The binder covered a mostly loop-built patch, edged by helices and a strand, on the chi subunit of DNA polymerase III from Cellvibrionales. Exposed aromatic side chains sat there among polar ones. Nobody measured binding: every structure and outcome here is a computer prediction.

Target: MTSVSFYKLSGDLQVALALVCQLAQKAINANQQVLCLVPDMDTAQQLDKLLWDFQASAFVPHGLGTEHLPIAISADNSDPGEHHGILINLQGAIPTWFSRFERVMEVIYPEPAYEQAKRDNFKFYKERGYPLSFHDLTEKFKP

Starting binder, 64 residues: GPMTIEERQRYVRLTEARLQKGYRAKKRNPGDPAIREEIARLGIIHWDAKMALLAAEAEERARQ

In silico complex, binder last:
Amino acid sequence: MTSVSFYKLSGDLQVALALVCQLAQKAINANQQVLCLVPDMDTAQQLDKLLWDFQASAFVPHGLGTEHLPIAISADNSDPGEHHGILINLQGAIPTWFSRFERVMEVIYPEPAYEQAKRDNFKFYKERGYPLSFHDLTEKFKP
Amino acid sequence: GPMTIEERQRYVRLTEARLQKGYRAKKRNPGDPAIREEIARLGIIHWDAKMALLAAEAEERARQ
Repeated sequence: MTSVSFYKLSGDLQVALALVCQLAQKAINANQQVLCLVPDMDTAQQLDKLLWDFQASAFVPHGLGTEHLPIAISADNSDPGEHHGILINLQGAIPTWFSRFERVMEVIYPEPAYEQAKRDNFKFYKERGYPLSFHDLTEKFKP
Repeated sequence: GPMTIEERQRYVRLTEARLQKGYRAKKRNPGDPAIREEIARLGIIHWDAKMALLAAEAEERARQ
């Protein structure tokens, strides 16, 4: 059954992308594939650049929209390809195929409409009985 | 025939060494698009080798 983790941050999208880099690295170190679902292609390109620059010694193979990469970055919520490991969701909406993943990570940063969407997502998972965990990183994660 | 676990372990180490060499080249020339393309290719090869090894190890444990 899909497990869901919420990560609450202070700051903005850039803080969220910094967290995503760390979460993706941990997942790769645990031999799990990651699909990062982002809101648009500009955000996808920003994350792609951040992963490229993330620690010179880090082995973090990644790319835009490719199905066979350990870390795939997509703004398209219509088809996850062959991914079923970890989904990191930076969109407000829950993709209809979320349940094919072993784990969903919902990332929250303080932007009013986005935060409301994430509260709605928490309610969605809770009402359906998915295992939920909540990580308040507002004081612990300052990139 | 199919690769043994020992052969898969050796291939993982070989592909890791190639990827590490790519990252050293990146450190020397961080903006070179040819190096970025090479690291991406080497990374996929290494990842696939790791996944194949893990699958073979899991299959061996299941036989026990």

In the starting model, the binder's first helix lay against target F59 and W52, while its second ran from target D48 and W52 across to the region around N31 and P70. All swaps were in the binder. Each variant was built on and compared with the reference, meaning the best design up to that point.

## Variant 1

R36A with M51E appeared to compromise predicted binding, and no reliable pose emerged. Binder R36 had formed a salt bridge with target D48 and rested on target W52, while M51 lay against target N31. Alanine offers neither the charge nor the reach, a plausible cause, though the new glutamate may have contributed.

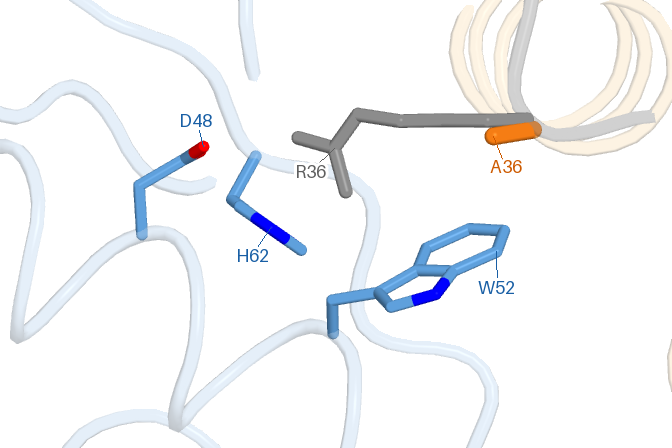
R36A laid onto the earlier pose near target D48, W52 and H62, with the old side chain gray, the new one orange and target residues blue. Throughout, dashed lines are the polar contacts of just the one model drawn; some don't hold up in repeat predictions, and the text doesn't count them.

## Variant 2

Y23W came out equivalent to the reference in the prediction. In the first helix, the tyrosine had touched target F59, whereas the larger tryptophan met target A58. Binder Q20 lost its contact with target F59, and binder D48 its hydrogen bond to target H68, with no evident net cost. The swap was not kept.

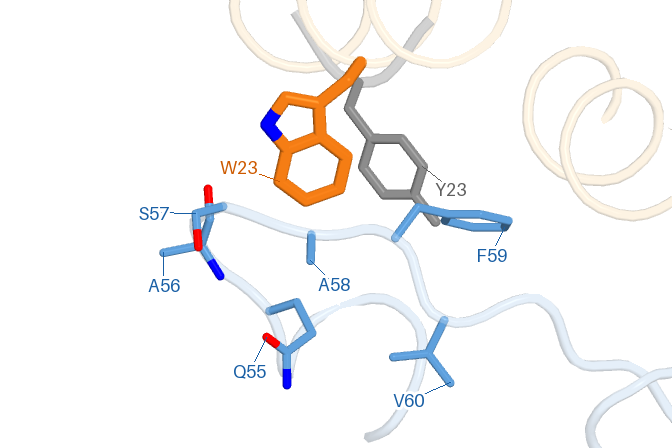
Y23W beside target residues Q55 through V60.

## Variant 3

With Y23L, K26M and I39E, the complex was expected to form far less readily. The model could not place the binder confidently. Binder K26 had hydrogen-bonded to the backbone of target W52, and both it and I39 leaned on that tryptophan. Methionine cannot donate that bond and glutamate puts a charge against the ring, but the loss of the aromatic at 23 may also have mattered.

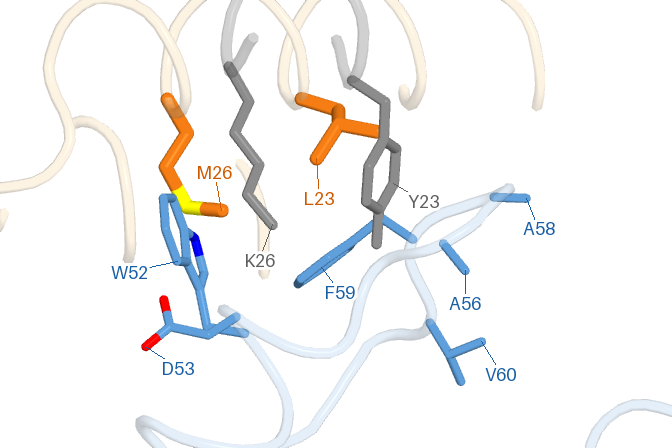
Y23L and K26M near target W52, D53, A58 and F59.

## Variant 4

Checked in silico, Q20M with K26N looked like a downgrade, and the pose became uncertain. Binder Q20 had rested on target F59. Asparagine at 26 can donate a hydrogen bond, but is perhaps too short to reach the backbone of target W52 as lysine had.

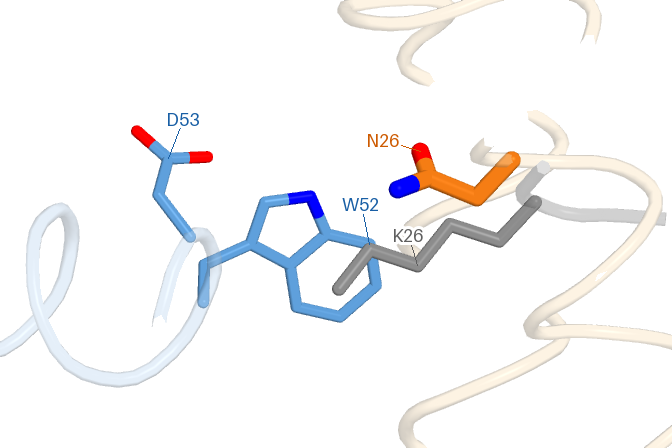
K26N near target W52 and D53.

## Variant 5

P30A with K50E likely made a much looser binder, with no dependable modelled pose. Binder P30, in the loop between helices, had only grazed target W52, and K50 had donated a hydrogen bond to target N31. Glutamate reverses the charge and cannot donate, while losing proline may relax the loop. Either could explain the drop.

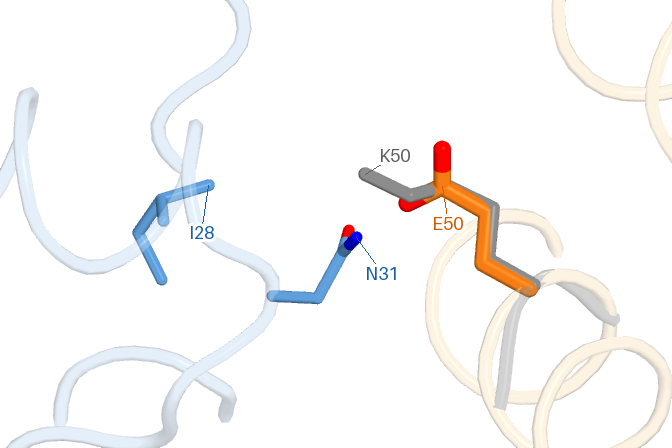
K50E laid onto the earlier pose, near target I28 and N31.

## Variant 6

Q20E appeared neutral for predicted binding and was not kept. Glutamate lay against target F59 just as glutamine had, suggesting that this contact depended little on the amide.

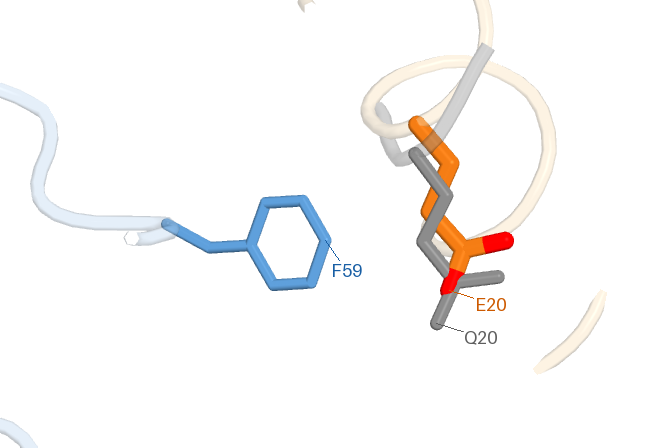
Q20E beside target F59.

## Variant 7

A40L was predicted to be better than the reference, and replaced it. Alanine, in the second helix, had made no consistent target contact, while leucine lightly touched target H62 and L69. Binder I44 meanwhile eased off target L69. Leucine may have filled some empty space, although such light contacts only partly explain the gain.

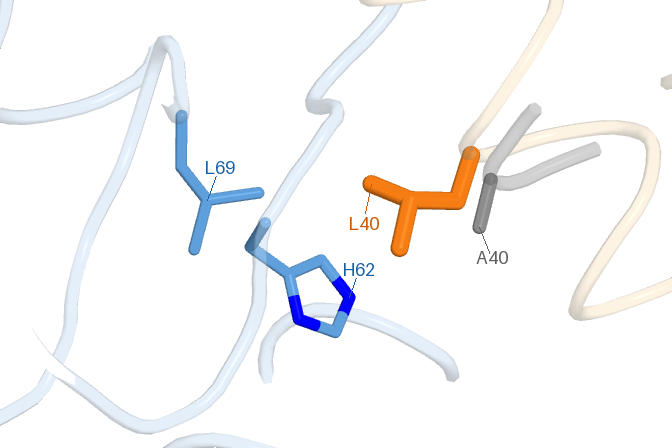
A40L near target H62 and L69.

## Variant 8

With K26I, I39V and L40Y, the complex was expected to form much less readily, and no trustworthy pose remained. Isoleucine could not supply binder K26's hydrogen bond to target W52. Valine shortened another side chain facing that ring, and tyrosine brought bulk near target H62 and L69. Their separate effects were unresolved.

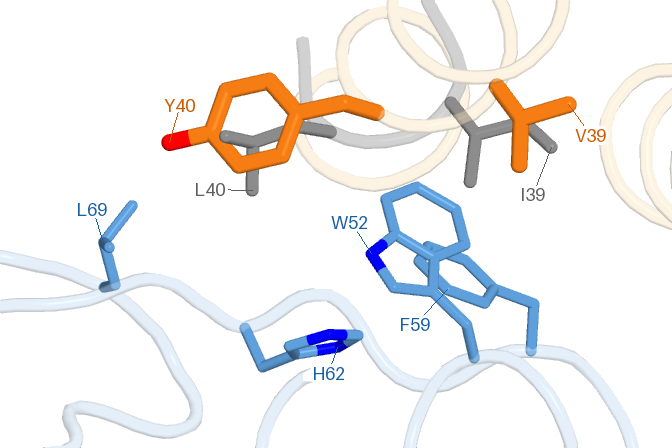
L40Y and I39V among target W52, F59, H62 and L69.

## Variant 9

In silico, R36I, I44L and D48E together looked like a major downgrade, leaving the binder's placement unclear. Isoleucine ruled out the salt bridge to target D48. The other swaps were chemically mild, but reshaped binder I44, which had skimmed target H68, L69 and P70, and lengthened binder D48, which had hydrogen-bonded to target H68.

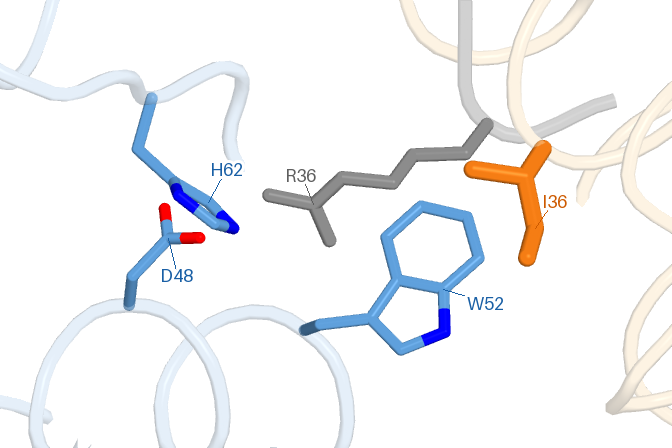
R36I near target D48, W52 and H62.

## Variant 10

I39V likely left the binder neither tighter nor looser in the model. Valine still sat against target W52, so isoleucine's extra carbon seemed dispensable. New hydrogen bonds, from binder Y23 to the backbone of target A58 and from the backbone of binder P30 to target W52, brought no net benefit. The reference kept I39.

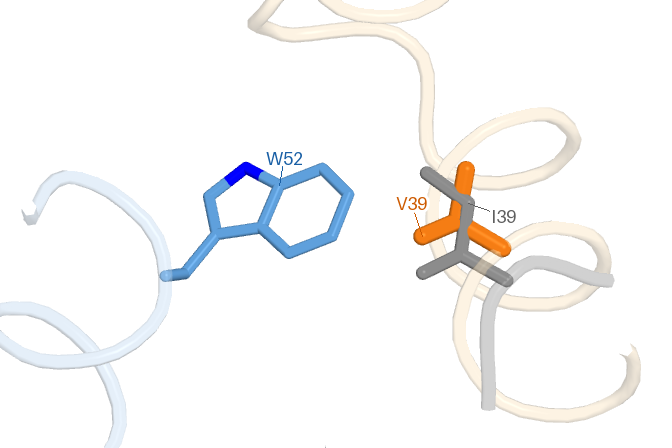
I39V against target W52.

## Variant 11

K26R, R36Y and K50F appeared to compromise predicted binding severely, and no convincing pose was found. Arginine kept the charge at 26 but changed the geometry facing target W52. Tyrosine could not form a salt bridge with target D48, and phenylalanine replaced a lysine that by then only brushed target I28 and N31. Any of these may have hurt.

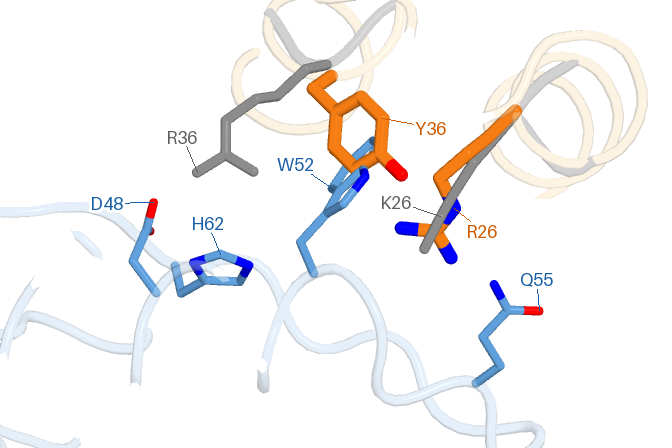
K26R and R36Y laid onto the earlier pose, near target D48, W52, Q55 and H62.

## Variant 12

L40A with D48N scored worse than the reference in the prediction. Neither new residue held a lasting target contact, so leucine's touch on target H62 and L69 disappeared along with binder D48's hydrogen bond to target H68. Undoing the helpful A40L could account for the loss, which left the cost of D48N unknown.

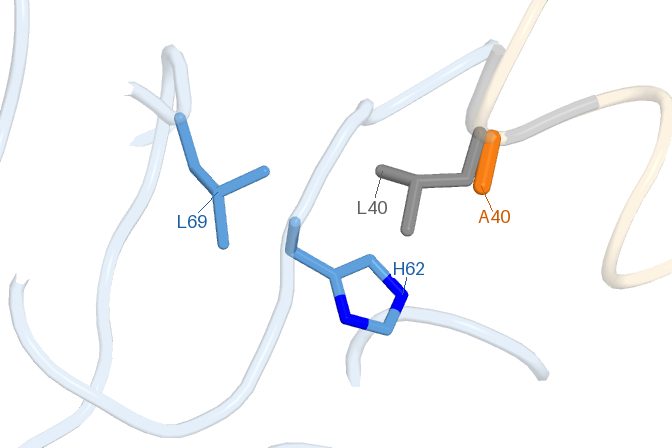
L40A near target H62 and L69.

## Variant 13

With L40D and M51F, the complex was expected to form far less readily, and the model settled on no firm pose. Aspartate put a charge where leucine had approached target H62 and the nonpolar L69. Phenylalanine put a rigid ring where flexible methionine had met target N31. Both were plausible mismatches.

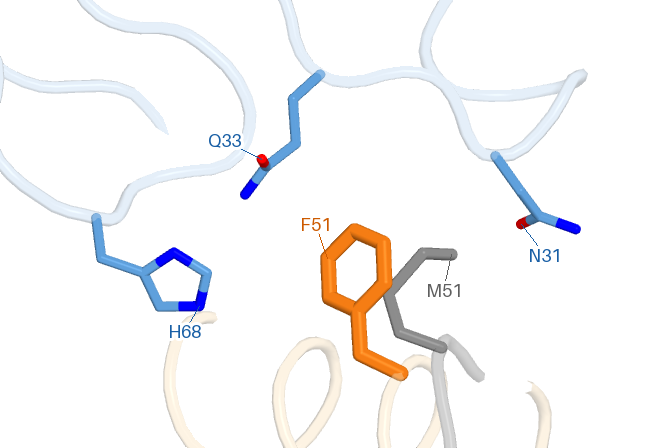
M51F near target N31, Q33 and H68.

## Variant 14

Checked in silico, P30Y with L40F looked like a downgrade. Yet the tyrosine touched and hydrogen-bonded to target D53, and the phenylalanine pressed on target L69. Binder Y23 and K27 also picked up target S57 and A56, respectively. These added contacts did not explain the result.

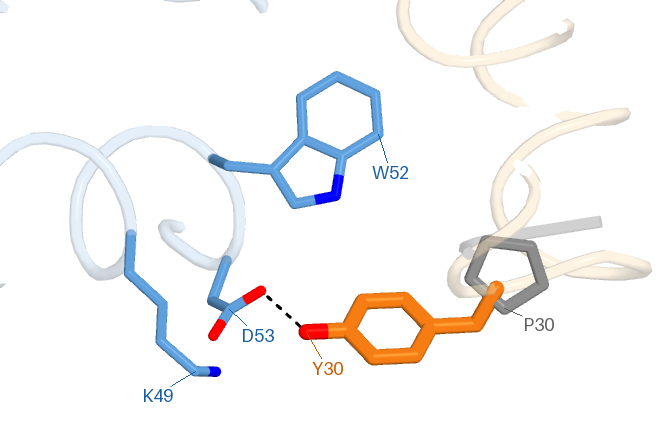
P30Y near target K49, W52 and D53.

## Variant 15

L19Y with M51Q likely made a tighter binder, by prediction, and became the reference. Tyrosine kept leucine's contact with target F59, now ring against ring. Glutamine turned simple contact with target N31 into a hydrogen bond, a natural pairing of two amides. Binder Y23 left target F59 and hydrogen-bonded to the backbone of target A56. Neither swap could be credited alone.

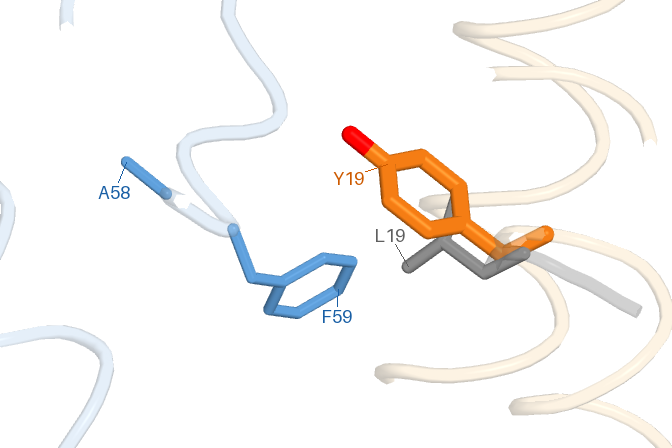
L19Y beside target A58 and F59.

## Variant 16

G43W, I44W and W47S appeared to damage predicted binding badly, leaving no credible pose. Binder W47 had spanned target I28, N31, Q32, Q33, F59 and P70, far more than serine could cover. The new tryptophans may also have crowded the surface, where binder G43 had sat just off target F59 and P61, and I44 off target H68, L69 and P70.

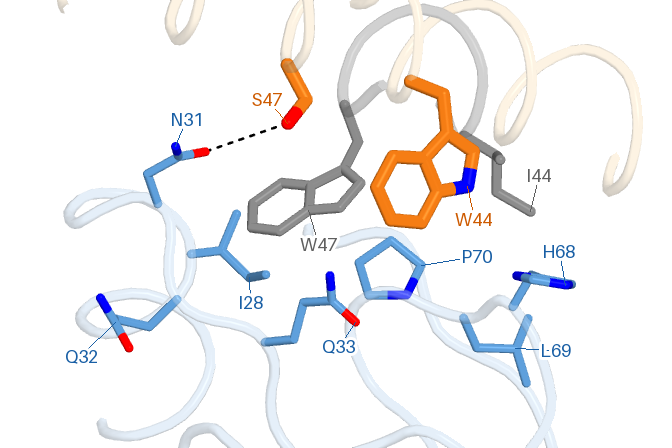
W47S and I44W near target I28, N31, Q33, H68 and P70.

## Variant 17

Y19F with R36N was predicted to be far worse than the reference, with the pose again in doubt. Phenylalanine retained a ring for target F59 and gave up only a hydroxyl. Asparagine lost the charge and length that had served target D48 and W52, making it the likelier culprit, though it was not tested alone.

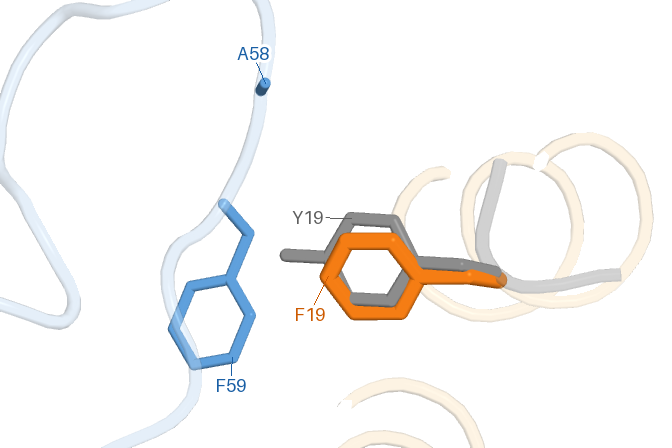
Y19F beside target A58 and F59.

## Variant 18

With Y23M, I39V and H46L, the complex was expected to form more readily, and this became the reference. Methionine gave up the hydrogen bond to target A56 and only skimmed target A56 and A58. Valine stayed on target W52, and binder L40 shifted onto that ring from target L69. Leucine took over histidine's contact with target F59, perhaps as a better nonpolar match. I39V had been neutral alone, which pointed toward the other swaps or the combination.

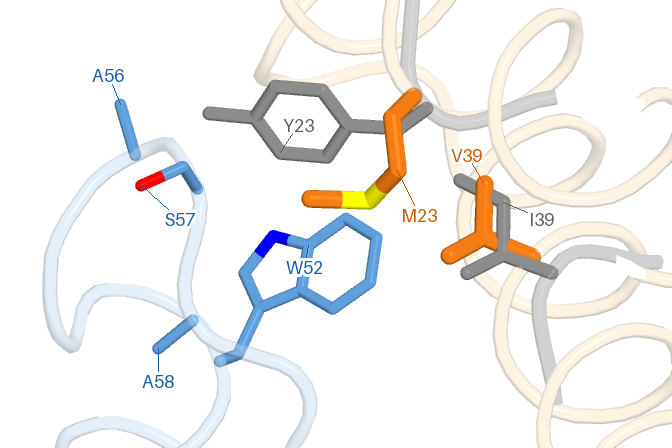
Y23M and I39V near target W52, A56, S57 and A58.

## Variant 19

In silico, Y19L, V39A and I44M looked like a large downgrade. Leucine still met target F59, alanine touched target W52 and F59, and the new methionine covered target L69 as well as P70. Binder M23 gained target S57, A58 and F59. However, binder L40 lost target W52 and H62, and L46 lost target F59, so the rearranged packing may have been poorer overall.

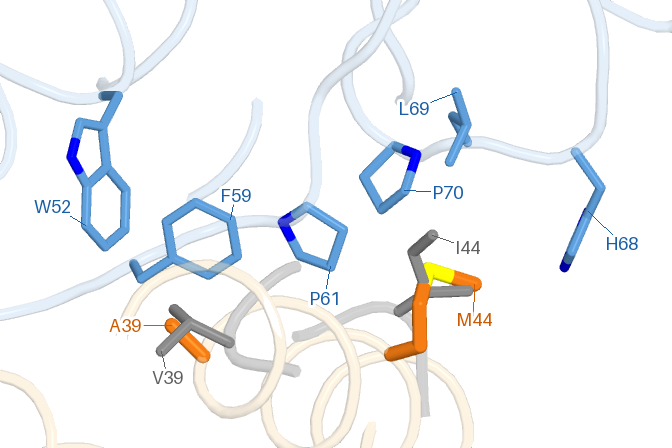
I44M and V39A near target W52, F59, L69 and P70.

## What the predictions favored

The best design was variant 18, carrying L19Y, Y23M, I39V, A40L, H46L and M51Q. It had a confidently modelled interface and was predicted to be far better than the start.

Final binder: GPMTIEERQRYVRLTEARYQKGMRAKKRNPGDPAIREEVLRLGIILWDAKQALLAAEAEERARQ

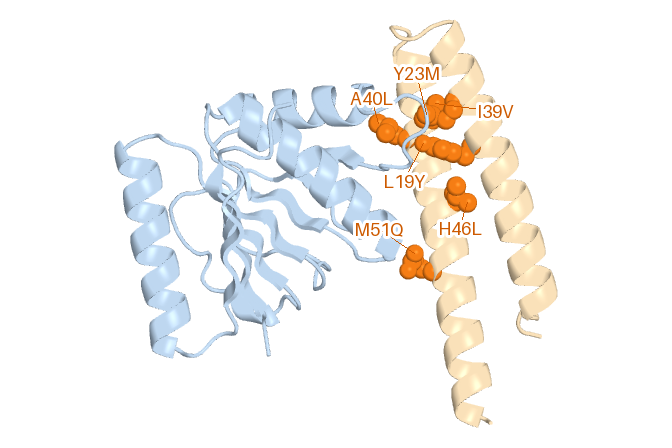
The final complex, with the target pale blue, the binder pale orange and side chains that differ from the start as orange spheres.

The predictions favored covering the target's exposed aromatics. Target W52 took binder V39 and L40, flanked by K26, which hydrogen-bonded to its backbone, and R36, which formed a salt bridge with target D48. Target F59 took binder Y19, L46 and the broad ring of W47, which also reached the surface around target N31 and P70. Binder I44 and L54 added nonpolar contact there, while binder Q51 and D48 supplied hydrogen bonds to target N31 and H68, respectively.

Every variant that replaced binder K26, R36, W47 or K50 fared worse, though always with other swaps present. The same caveat applied to aromatics or aspartate at 40, and to glutamate or alanine at 39. Positions 20 and 23 tolerated some change. Overall, the models favored keeping the long basic side chains and the tryptophan, using medium aliphatic residues at 39, 40 and 46, and avoiding acids or extra bulk beside target W52.